# Antibody variants against PqqA binding protein

The target is PqqA binding protein from Gammaproteobacteria: MSELLQTSGMDRTQVPRIEKHFRFQWEPAQDCYVLLYPEGMIKMNGSAGEILAVCDGERSIDDIIDLLQTKFPDAGDLADDILEFLTVAHEKRWIAVN

Our starting antibody Fv, numbered sequentially along each chain, is: VH: EVQLVQSGAEVKKPGESLKISCKGSGYTSTKFSIGWVRQMPGKGLEWMGLINLNSGSTEYSPSFQGQVTISADKSITTAYLQWSSLKASDTAMYYCARSAFFNERHIRSWGQGTLVTVSS VL: DIVMTQTPLSSPVTLGQPASISCRSSQSLLDEPLYTHLSWLQQRPGQPPRLLIYEASLRASGVPDRFSGSGAGTDFTLKISRVEAEDVGVYYCMQGLQNPITFGGGTKVEIK

The two are predicted to dock like this:
Amino acid sequence: MSELLQTSGMDRTQVPRIEKHFRFQWEPAQDCYVLLYPEGMIKMNGSAGEILAVCDGERSIDDIIDLLQTKFPDAGDLADDILEFLTVAHEKRWIAVN
Amino acid sequence: EVQLVQSGAEVKKPGESLKISCKGSGYTSTKFSIGWVRQMPGKGLEWMGLINLNSGSTEYSPSFQGQVTISADKSITTAYLQWSSLKASDTAMYYCARSAFFNERHIRSWGQGTLVTVSS
Amino acid sequence: DIVMTQTPLSSPVTLGQPASISCRSSQSLLDEPLYTHLSWLQQRPGQPPRLLIYEASLRASGVPDRFSGSGAGTDFTLKISRVEAEDVGVYYCMQGLQNPITFGGGTKVEIK
């Protein structure tokens, strides 16, 4: 098991991407972002969707934190919040890291 | 990290009004909710309600609906808990708490608490 | 309201020995597909609550690995593998699935 420093598995140098078998998109009928897979869909709240929208396999977690703090400058330090969400997403296998 | 700083301890008499505050430092975000929790002396934690800083909408625990007012001034990133007429049974520690960015009911961090003493 | 039942009410423990705290919810806390809405809080004497565990089993930032959470659905456990003096306090489970947020009654961990 790869042990990472902040919680049980993620560090800021990792580069997350949405797992290949999902299609990430805005779903008008659900009024939210979704992850579509062959057997169904996973609905995202708006803030979770904002994080997933920048998990492109090119940005490190540090880059994602900087980007979202720039996009939401009044939010202050979002680092722990973003790390906690990405940890959940990784445990659920919604995202992979390299 | 986000810090929540609450107003100081209060000593009041029954029938008096009170408004206590919870100020976030290092942010003015509208993407969080601020909740309020009561802890009566020697007792557990009780959820009172929250305010969504983005929309301004409030959600109250049924036990506290109509008993208190939760409000905010987002220009100074401050939430408030307010009584129009205090009772001795309102004597407690009151905590504010900030939601996670991704989930309004996932409580990420806590203020230091405000002790309210209401003595007859 | 979702009722959260904690046992034991008090857990006196010898330093360096394990402690185990149980929490049962009156209904499933799983919000498929997103999340299990079970958290564990620590309240040291004279201090505000502090998040220890979220999503039933994930440690919050800065929480030592001697704390672990497990469980699913309605039955959850917090374990402290080797209790240290700084672990004295009251531990609460908390559900965030629906309004109102509800807490367990608390478990006091103390050194005997």
């Amino acid at each position: 098991m790869s042990e990472l420093l902040q919680t049980s598995g993620m560090d800021r140098t990792q580069v997350p991407r949405i797992e290949k078998h999902f299609r990430f998109q805005w779903e008008p009928a659900q009024d939210c972002y979704v992850l579509l897979y062959p057997e169904g869909m996973i609905k995202m709240n708006g803030s979770a969707g904002e994080i997933l929208a920048v998990c492109d396999g090119e940005r490190s977690i540090d880059d994602i934190i900087d980007l979202l703090q720039t996009k939401f400058p009044d939010a202050g330090d979002l680092a722990d919040d973003i790390l906690e969400f990405l940890t959940v997403a990784h445990e659920k296998r919604w995202i992979a890291v390299n | 990290e986000v810090q929540l700083v609450q107003s100081g301890a209060e000593v009041k008499k029954p029938g008096e009004s009170l408004k206590i505050s919870c100020k976030g430092s290092g942010y003015t975000s509208t993407k969080f909710s601020i909740g309020w929790v009561r802890q009566m002396p020697g007792k557990g934690l009780e959820w009172m309600g929250l305010i969504n800083l983005n929309s301004g909408s409030t959600e109250y625990s049924p036990s506290f609906q109509g008993q208190v007012t939760i409000s905010a001034d987002k220009s100074i990133t401050t939430a408030y808990l307010q009584w129009s007429s205090l009772k001795a049974s309102d004597t407690a520690m009151y905590y504010c708490a900030r939601s996670a960015f991704f989930n309004e009911r996932h409580i990420r961090s806590w203020g230091q608490g405000t002790l309210v003493t209401v003595s007859s | 309201d979702i009722v959260m039942t904690q046992t034991p009410l008090s857990s006196p423990v010898t330093l360096g020995q394990p402690a185990s705290i149980s929490c049962r919810s009156s209904q499933s806390l799983l919000d498929e597909p997103l999340y299990t809405h079970l958290s564990w809080l620590q309240q040291r004497p004279g201090q505000p609550p502090r998040l220890l565990i979220y999503e039933a089993s994930l440690r919050a930032s800065g929480v030592p690995d001697r704390f672990s959470g497990s469980g699913a659905g309605t039955d959850f456990t917090l374990k402290i593998s080797r209790v240290e003096a700084e672990d004295v306090g009251v531990y609460y489970c908390m559900q965030g699935l629906q309004n109102p947020i509800t807490f367990g009654g608390g478990t006091k961990v103390e050194i005997k």

Every structure and outcome here is a computational prediction, with nothing measured in the laboratory.

## The interface edge and heavy CDR3

We begin with light Ser61 to Asn, in CDR2, and the swap is predicted to be tolerated. The serine only grazes target Gln6, Thr7 and Asp80. The variant cannot be placed reliably, so we cannot say what asparagine does. The start remains the running best.

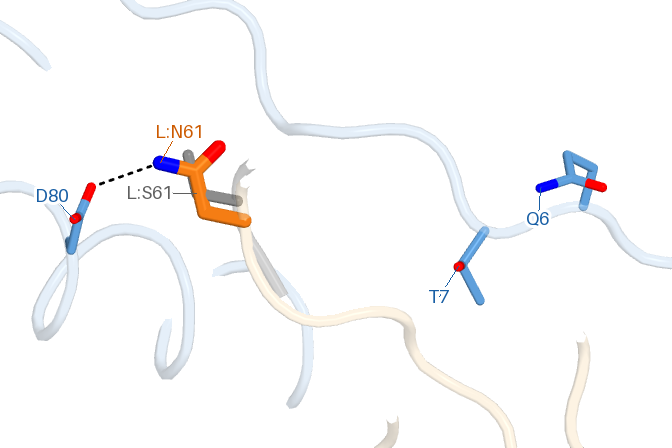
Light Ser61 to Asn near target Gln6, Thr7 and Asp80, with the old side chain gray, the new one orange and target residues blue. Here and below, any dashes link polar atoms that lie close in one sampled model; the text counts only contacts that most of the models share.

Now take heavy Arg98 to Thr, at the base of CDR3. Predicted affinity falls. Arginine forms a salt bridge with target Asp81, which a short, neutral threonine cannot supply. That is a plausible cause, though the new binding geometry is uncertain. Arginine stays.

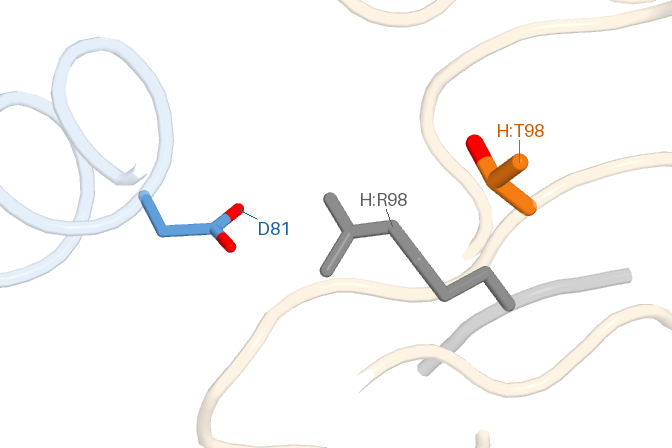
Heavy Arg98 to Thr beside target Asp81.

Further along that loop, heavy Phe102 to Trp gives a large predicted gain. Phenylalanine lies against target Ala48, Glu84 and Phe85, with a backbone hydrogen bond to Asn45. Tryptophan gives up that bond but keeps the packing, reaches target Asp81 and hydrogen-bonds to its backbone. The larger ring probably fills this helical surface better, and it brings a donor that phenylalanine lacks. This becomes the running best.

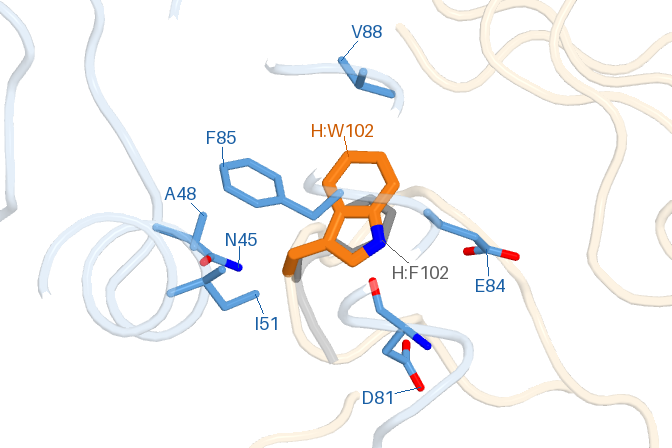
Heavy Phe102 to Trp among target Ala48, Asp81, Glu84 and Phe85.

Next door, we swap heavy Phe101 to Ile, and the modelled interface improves. Isoleucine still touches target Ser47, Leu78 and Asp81, but lets go of Ile51 and Phe72, and a backbone hydrogen bond moves from Ser47 to Asn45. Heavy CDR1 loses contacts with target Asp74 and Ala75, while heavy Trp102 gains a hydrogen bond to target Glu84 and contact with Val88. Perhaps the compact, branched side chain lets CDR3 settle better. We carry it forward.

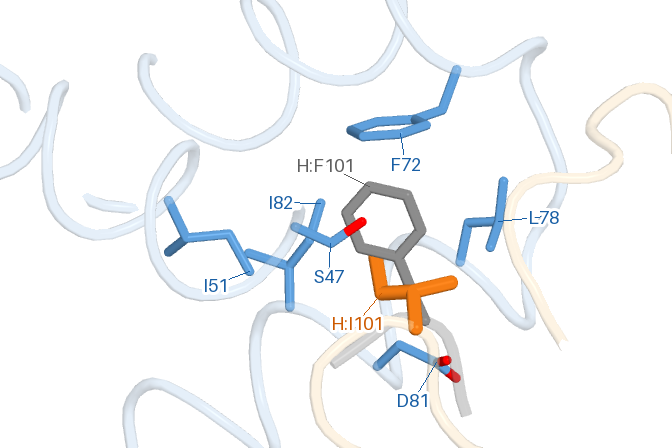
Heavy Phe101 to Ile among target Ser47, Ile51, Phe72, Leu78 and Asp81.

## Heavy CDR1 and its neighbours

In CDR1, heavy Lys31 to Phe leaves predicted affinity about level. Both residues rest against target Phe72. The ring trades lysine's salt bridge to target Glu50 for contact with Ala75, and these effects may cancel. The running best keeps lysine.

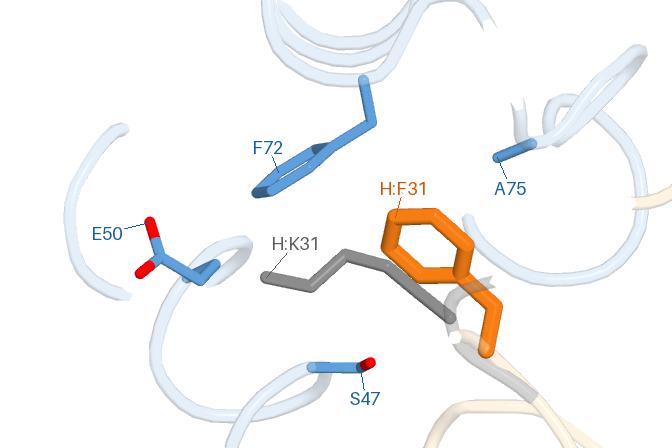
Heavy Lys31 to Phe near target Glu50, Phe72 and Ala75.

The next design combines heavy Tyr27 to Phe in CDR1, heavy Ile101 to Ser and light Ser61 to Thr. The modelled interface deteriorates sharply. Heavy position 27 exchanges a hydrogen bond to target Asp77 for contact with Asp74, while light Thr61 hardly reaches the target. Heavy Ser101 hydrogen-bonds to target Ser47 and Asp81 but loses isoleucine's packing, including Leu78. That lost hydrophobic contact is a likely contributor, though the swaps are not separated. None is kept.

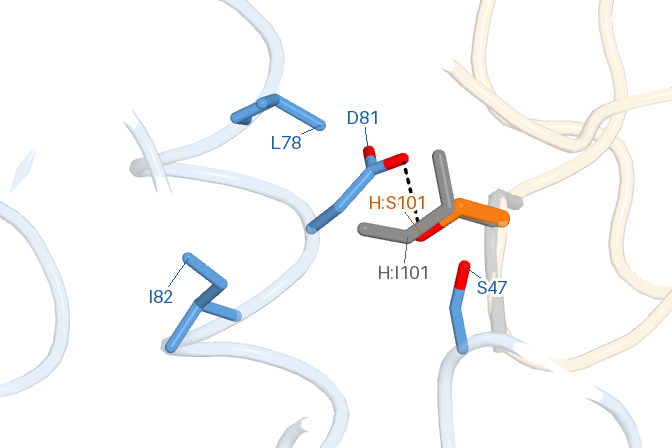
Heavy Ile101 to Ser beside target Ser47, Leu78 and Asp81.

## The light-chain loops

Consider heavy Asn103 to Gln in CDR3, with light Pro33 to Asn and Tyr35 to Arg in CDR1. Together they are predicted to boost binding. Heavy position 103 just brushes target Asn45 either way. Light Asn33 keeps proline's contact with target Ile42, loses Tyr37, and adds a hydrogen bond to the strand backbone at Lys43, something proline's side chain cannot do. Light position 35 moves from target Val88 to Trp94, whose aromatic ring can suit an arginine. The credit belongs to the set, which becomes the running best.

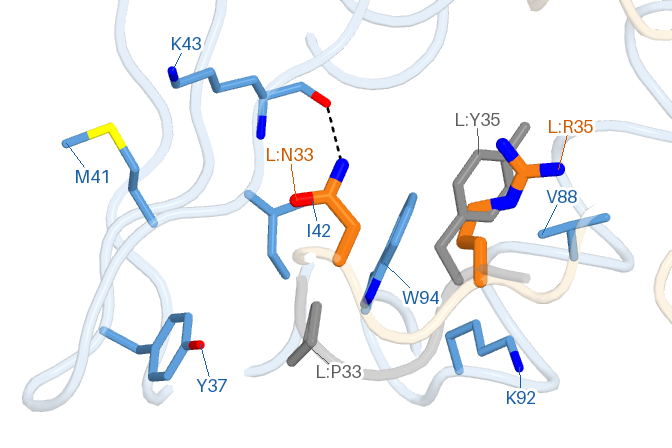
Light Pro33 to Asn and Tyr35 to Arg near target Ile42, Lys43, Val88 and Trp94.

Then come heavy Phe32 to Tyr, light Arg35 to Gln and light Glu55 to Trp, and the result is a predicted loss. Heavy position 32, in CDR1, has no stable contact before or after. Light Gln35 still meets target Trp94 and adds Lys92. In CDR2, light Trp55 touches target Val88 but forfeits glutamate's salt bridge to Lys92, which may be the costly exchange. We set this design aside.

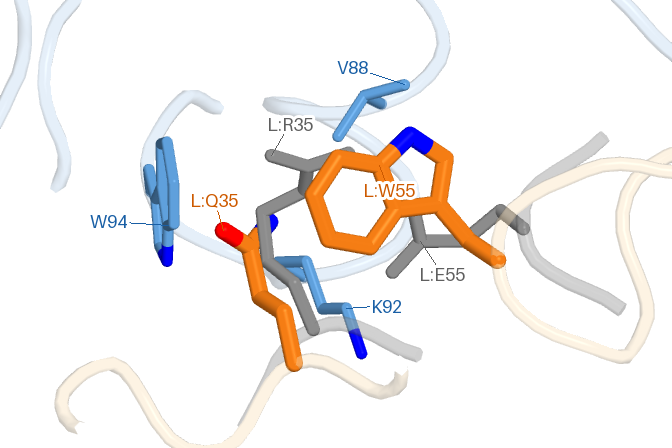
Light Arg35 to Gln and Glu55 to Trp near target Val88, Lys92 and Trp94.

## Heavy CDR3 and the acidic helix

What about heavy Ile101 to Ser and His106 to Arg, with light Arg59 to Lys in CDR2? Predicted affinity falls steeply. Heavy Arg106 replaces a hydrogen bond to target Glu84 with a salt bridge, and light position 59 loses a faint contact with target Thr7. Heavy Ser101 again lacks isoleucine's packing, and the antibody shifts, taking heavy Arg98 from target Asp81 to Asp80. Both designs with this serine fare badly, which casts suspicion on it without isolating it. The running best stands.

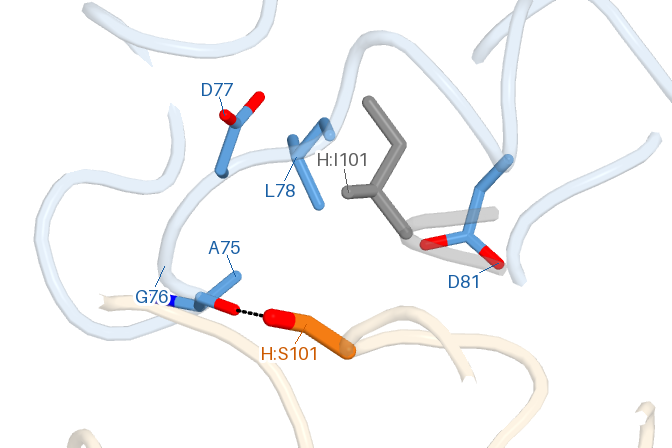
Heavy Ile101 to Ser near target Ala75, Leu78 and Asp81, with the old binder superimposed on the new pose.

On its own, heavy Trp102 to His is predicted to diminish binding. Histidine preserves the hydrogen bonds to target Asn45 and Glu84 and still sits against Ala48, Glu84 and Phe85, but no longer reaches Val88. Since phenylalanine also trails tryptophan, ring size seems to matter here. We keep tryptophan.

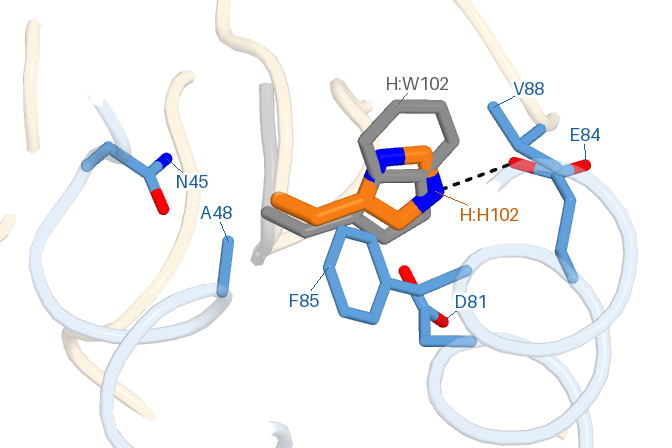
Heavy Trp102 to His among target Asn45, Ala48, Glu84, Phe85 and Val88.

Another design joins heavy Lys31 to Ile, heavy His106 to Ala and light Arg35 to Tyr, and it is predicted to be damaging. Heavy position 31 leaves target Phe72 for Ala75 and Leu78. Alanine loses histidine's packing and hydrogen bond with target Glu84, and light position 35 returns from target Trp94 to Val88. With so much changing, we cannot blame one swap, and none goes forward.

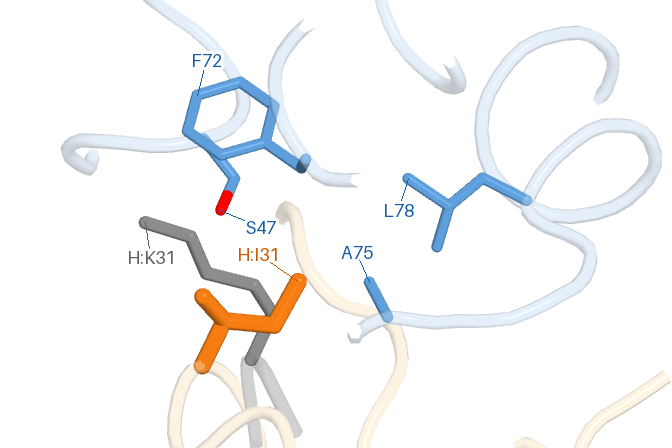
Heavy Lys31 to Ile near target Phe72, Ala75 and Leu78.

## The light chain across strand and helix

With light Asn33 to Trp, the modelled interface deteriorates. Contact with target Ile42 survives, but the hydrogen bond moves from the backbone of Lys43 to that of Met41. Nearby, light Glu55 loses its salt bridge to target Lys92, so the bulky ring may disturb how the light chain sits. Asparagine stays.

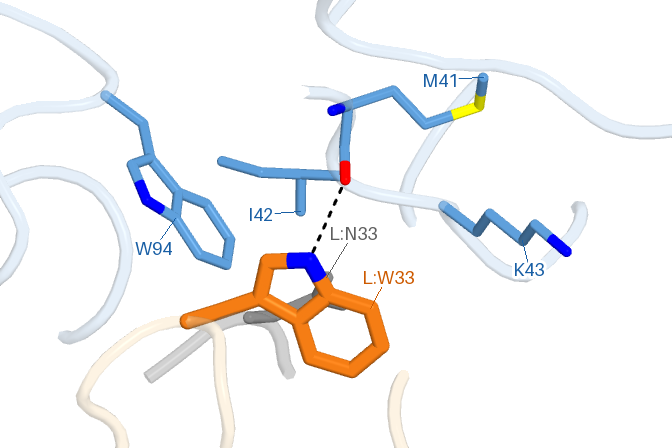
Light Asn33 to Trp beside target Met41, Ile42 and Lys43.

Light Arg35 to Gln, this time alone, is predicted to be tolerated. Glutamine leans on target Trp94 as arginine does, so the charge appears dispensable. This suggests that the earlier loss involving glutamine came from its companion swaps, more plausibly the one at light Glu55. The running best retains arginine.

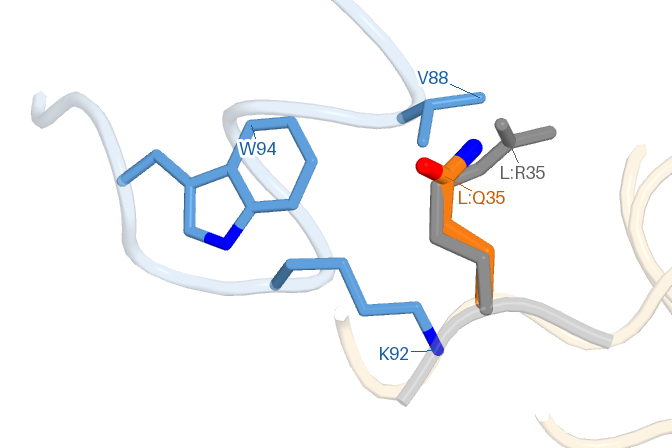
Light Arg35 to Gln near target Val88, Lys92 and Trp94.

Now combine light Asn33 to Pro, Tyr54 to Asp and Glu55 to Arg, and we get a large predicted loss. No trustworthy placement emerges, so we can only reason from the old contacts. Proline cannot make asparagine's hydrogen bond to target Lys43. Light Tyr54, a framework residue, lies against target Glu84 and Val88, so aspartate could face a like charge, as could arginine beside target Lys92. These swaps are dropped.

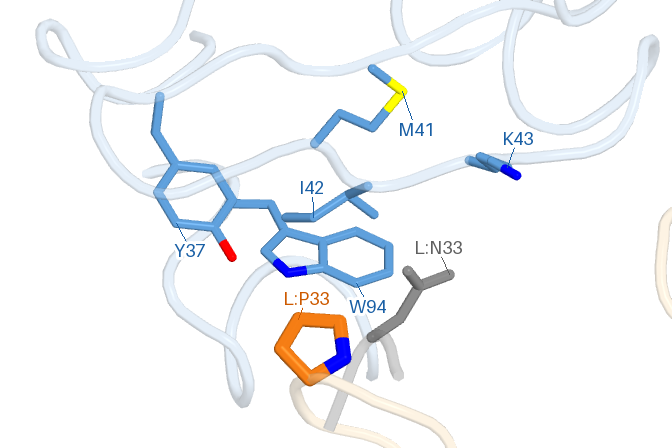
Light Asn33 to Pro near target Tyr37, Ile42 and Lys43, with the variant superimposed on the earlier design's pose.

Take heavy His106 to Ser with light Arg35 to Leu and Tyr54 to Lys. Predicted binding is about unchanged. Serine loses histidine's hold on target Glu84, while lysine forms a salt bridge to that same residue and gives up tyrosine's contact with Val88. Leucine meets target Trp94 and Lys92. One chain may be compensating for the other at target Glu84. The running best stays as it is.

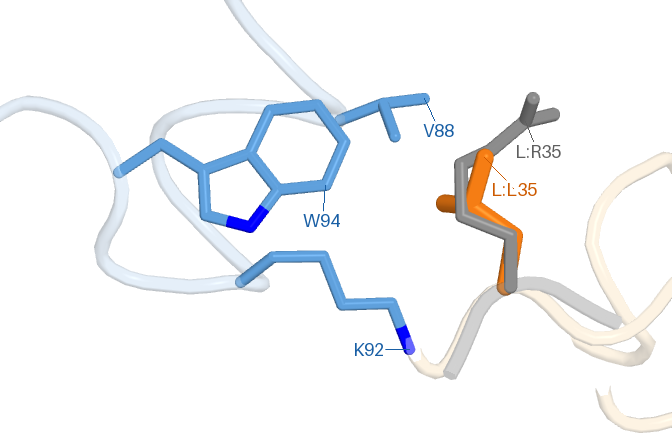
Light Arg35 to Leu near target Val88, Lys92 and Trp94.

## The whole interface

The best design overall carries heavy Phe101 to Ile, Phe102 to Trp and Asn103 to Gln, with light Pro33 to Asn and Tyr35 to Arg. It shows a large predicted gain over the start, and its interface is modelled with confidence.

Its sequence is: VH: EVQLVQSGAEVKKPGESLKISCKGSGYTSTKFSIGWVRQMPGKGLEWMGLINLNSGSTEYSPSFQGQVTISADKSITTAYLQWSSLKASDTAMYYCARSAIWQERHIRSWGQGTLVTVSS VL: DIVMTQTPLSSPVTLGQPASISCRSSQSLLDENLRTHLSWLQQRPGQPPRLLIYEASLRASGVPDRFSGSGAGTDFTLKISRVEAEDVGVYYCMQGLQNPITFGGGTKVEIK

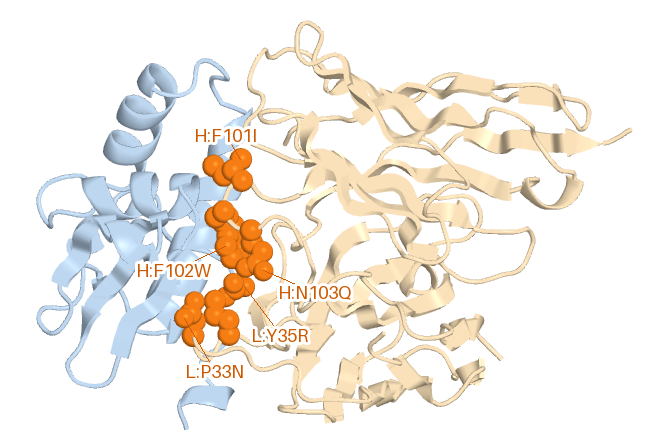
The whole final complex, with the target pale blue, the binder pale orange and side chains that differ from the start as orange spheres.

So what does this target want? At the centre, the predictions favor a compact hydrophobic residue at heavy 101, against target Leu78, and a large aromatic at heavy 102, spanning target Ala48, Phe85 and Val88. Around these they favor partners for the acidic helix: heavy Arg98 and Arg108 pair with target Asp81, while heavy Arg108 and His106 engage target Glu84.

On the light chain, the favored arrangement has a small polar residue at 33 for the target's strand backbone, and glutamate at 55 facing target Lys92. Light 35 is more permissive, with arginine, glutamine and, in combination, leucine all reaching target Trp94. Heavy 31 accepts lysine or phenylalanine.

The predictions argue against threonine at heavy 98, smaller rings at heavy 102 and tryptophan at light 33. On the less direct evidence of combined swaps, they also discourage serine at heavy 101, replacing light Glu55, and placing like charges opposite target Glu84 and Lys92.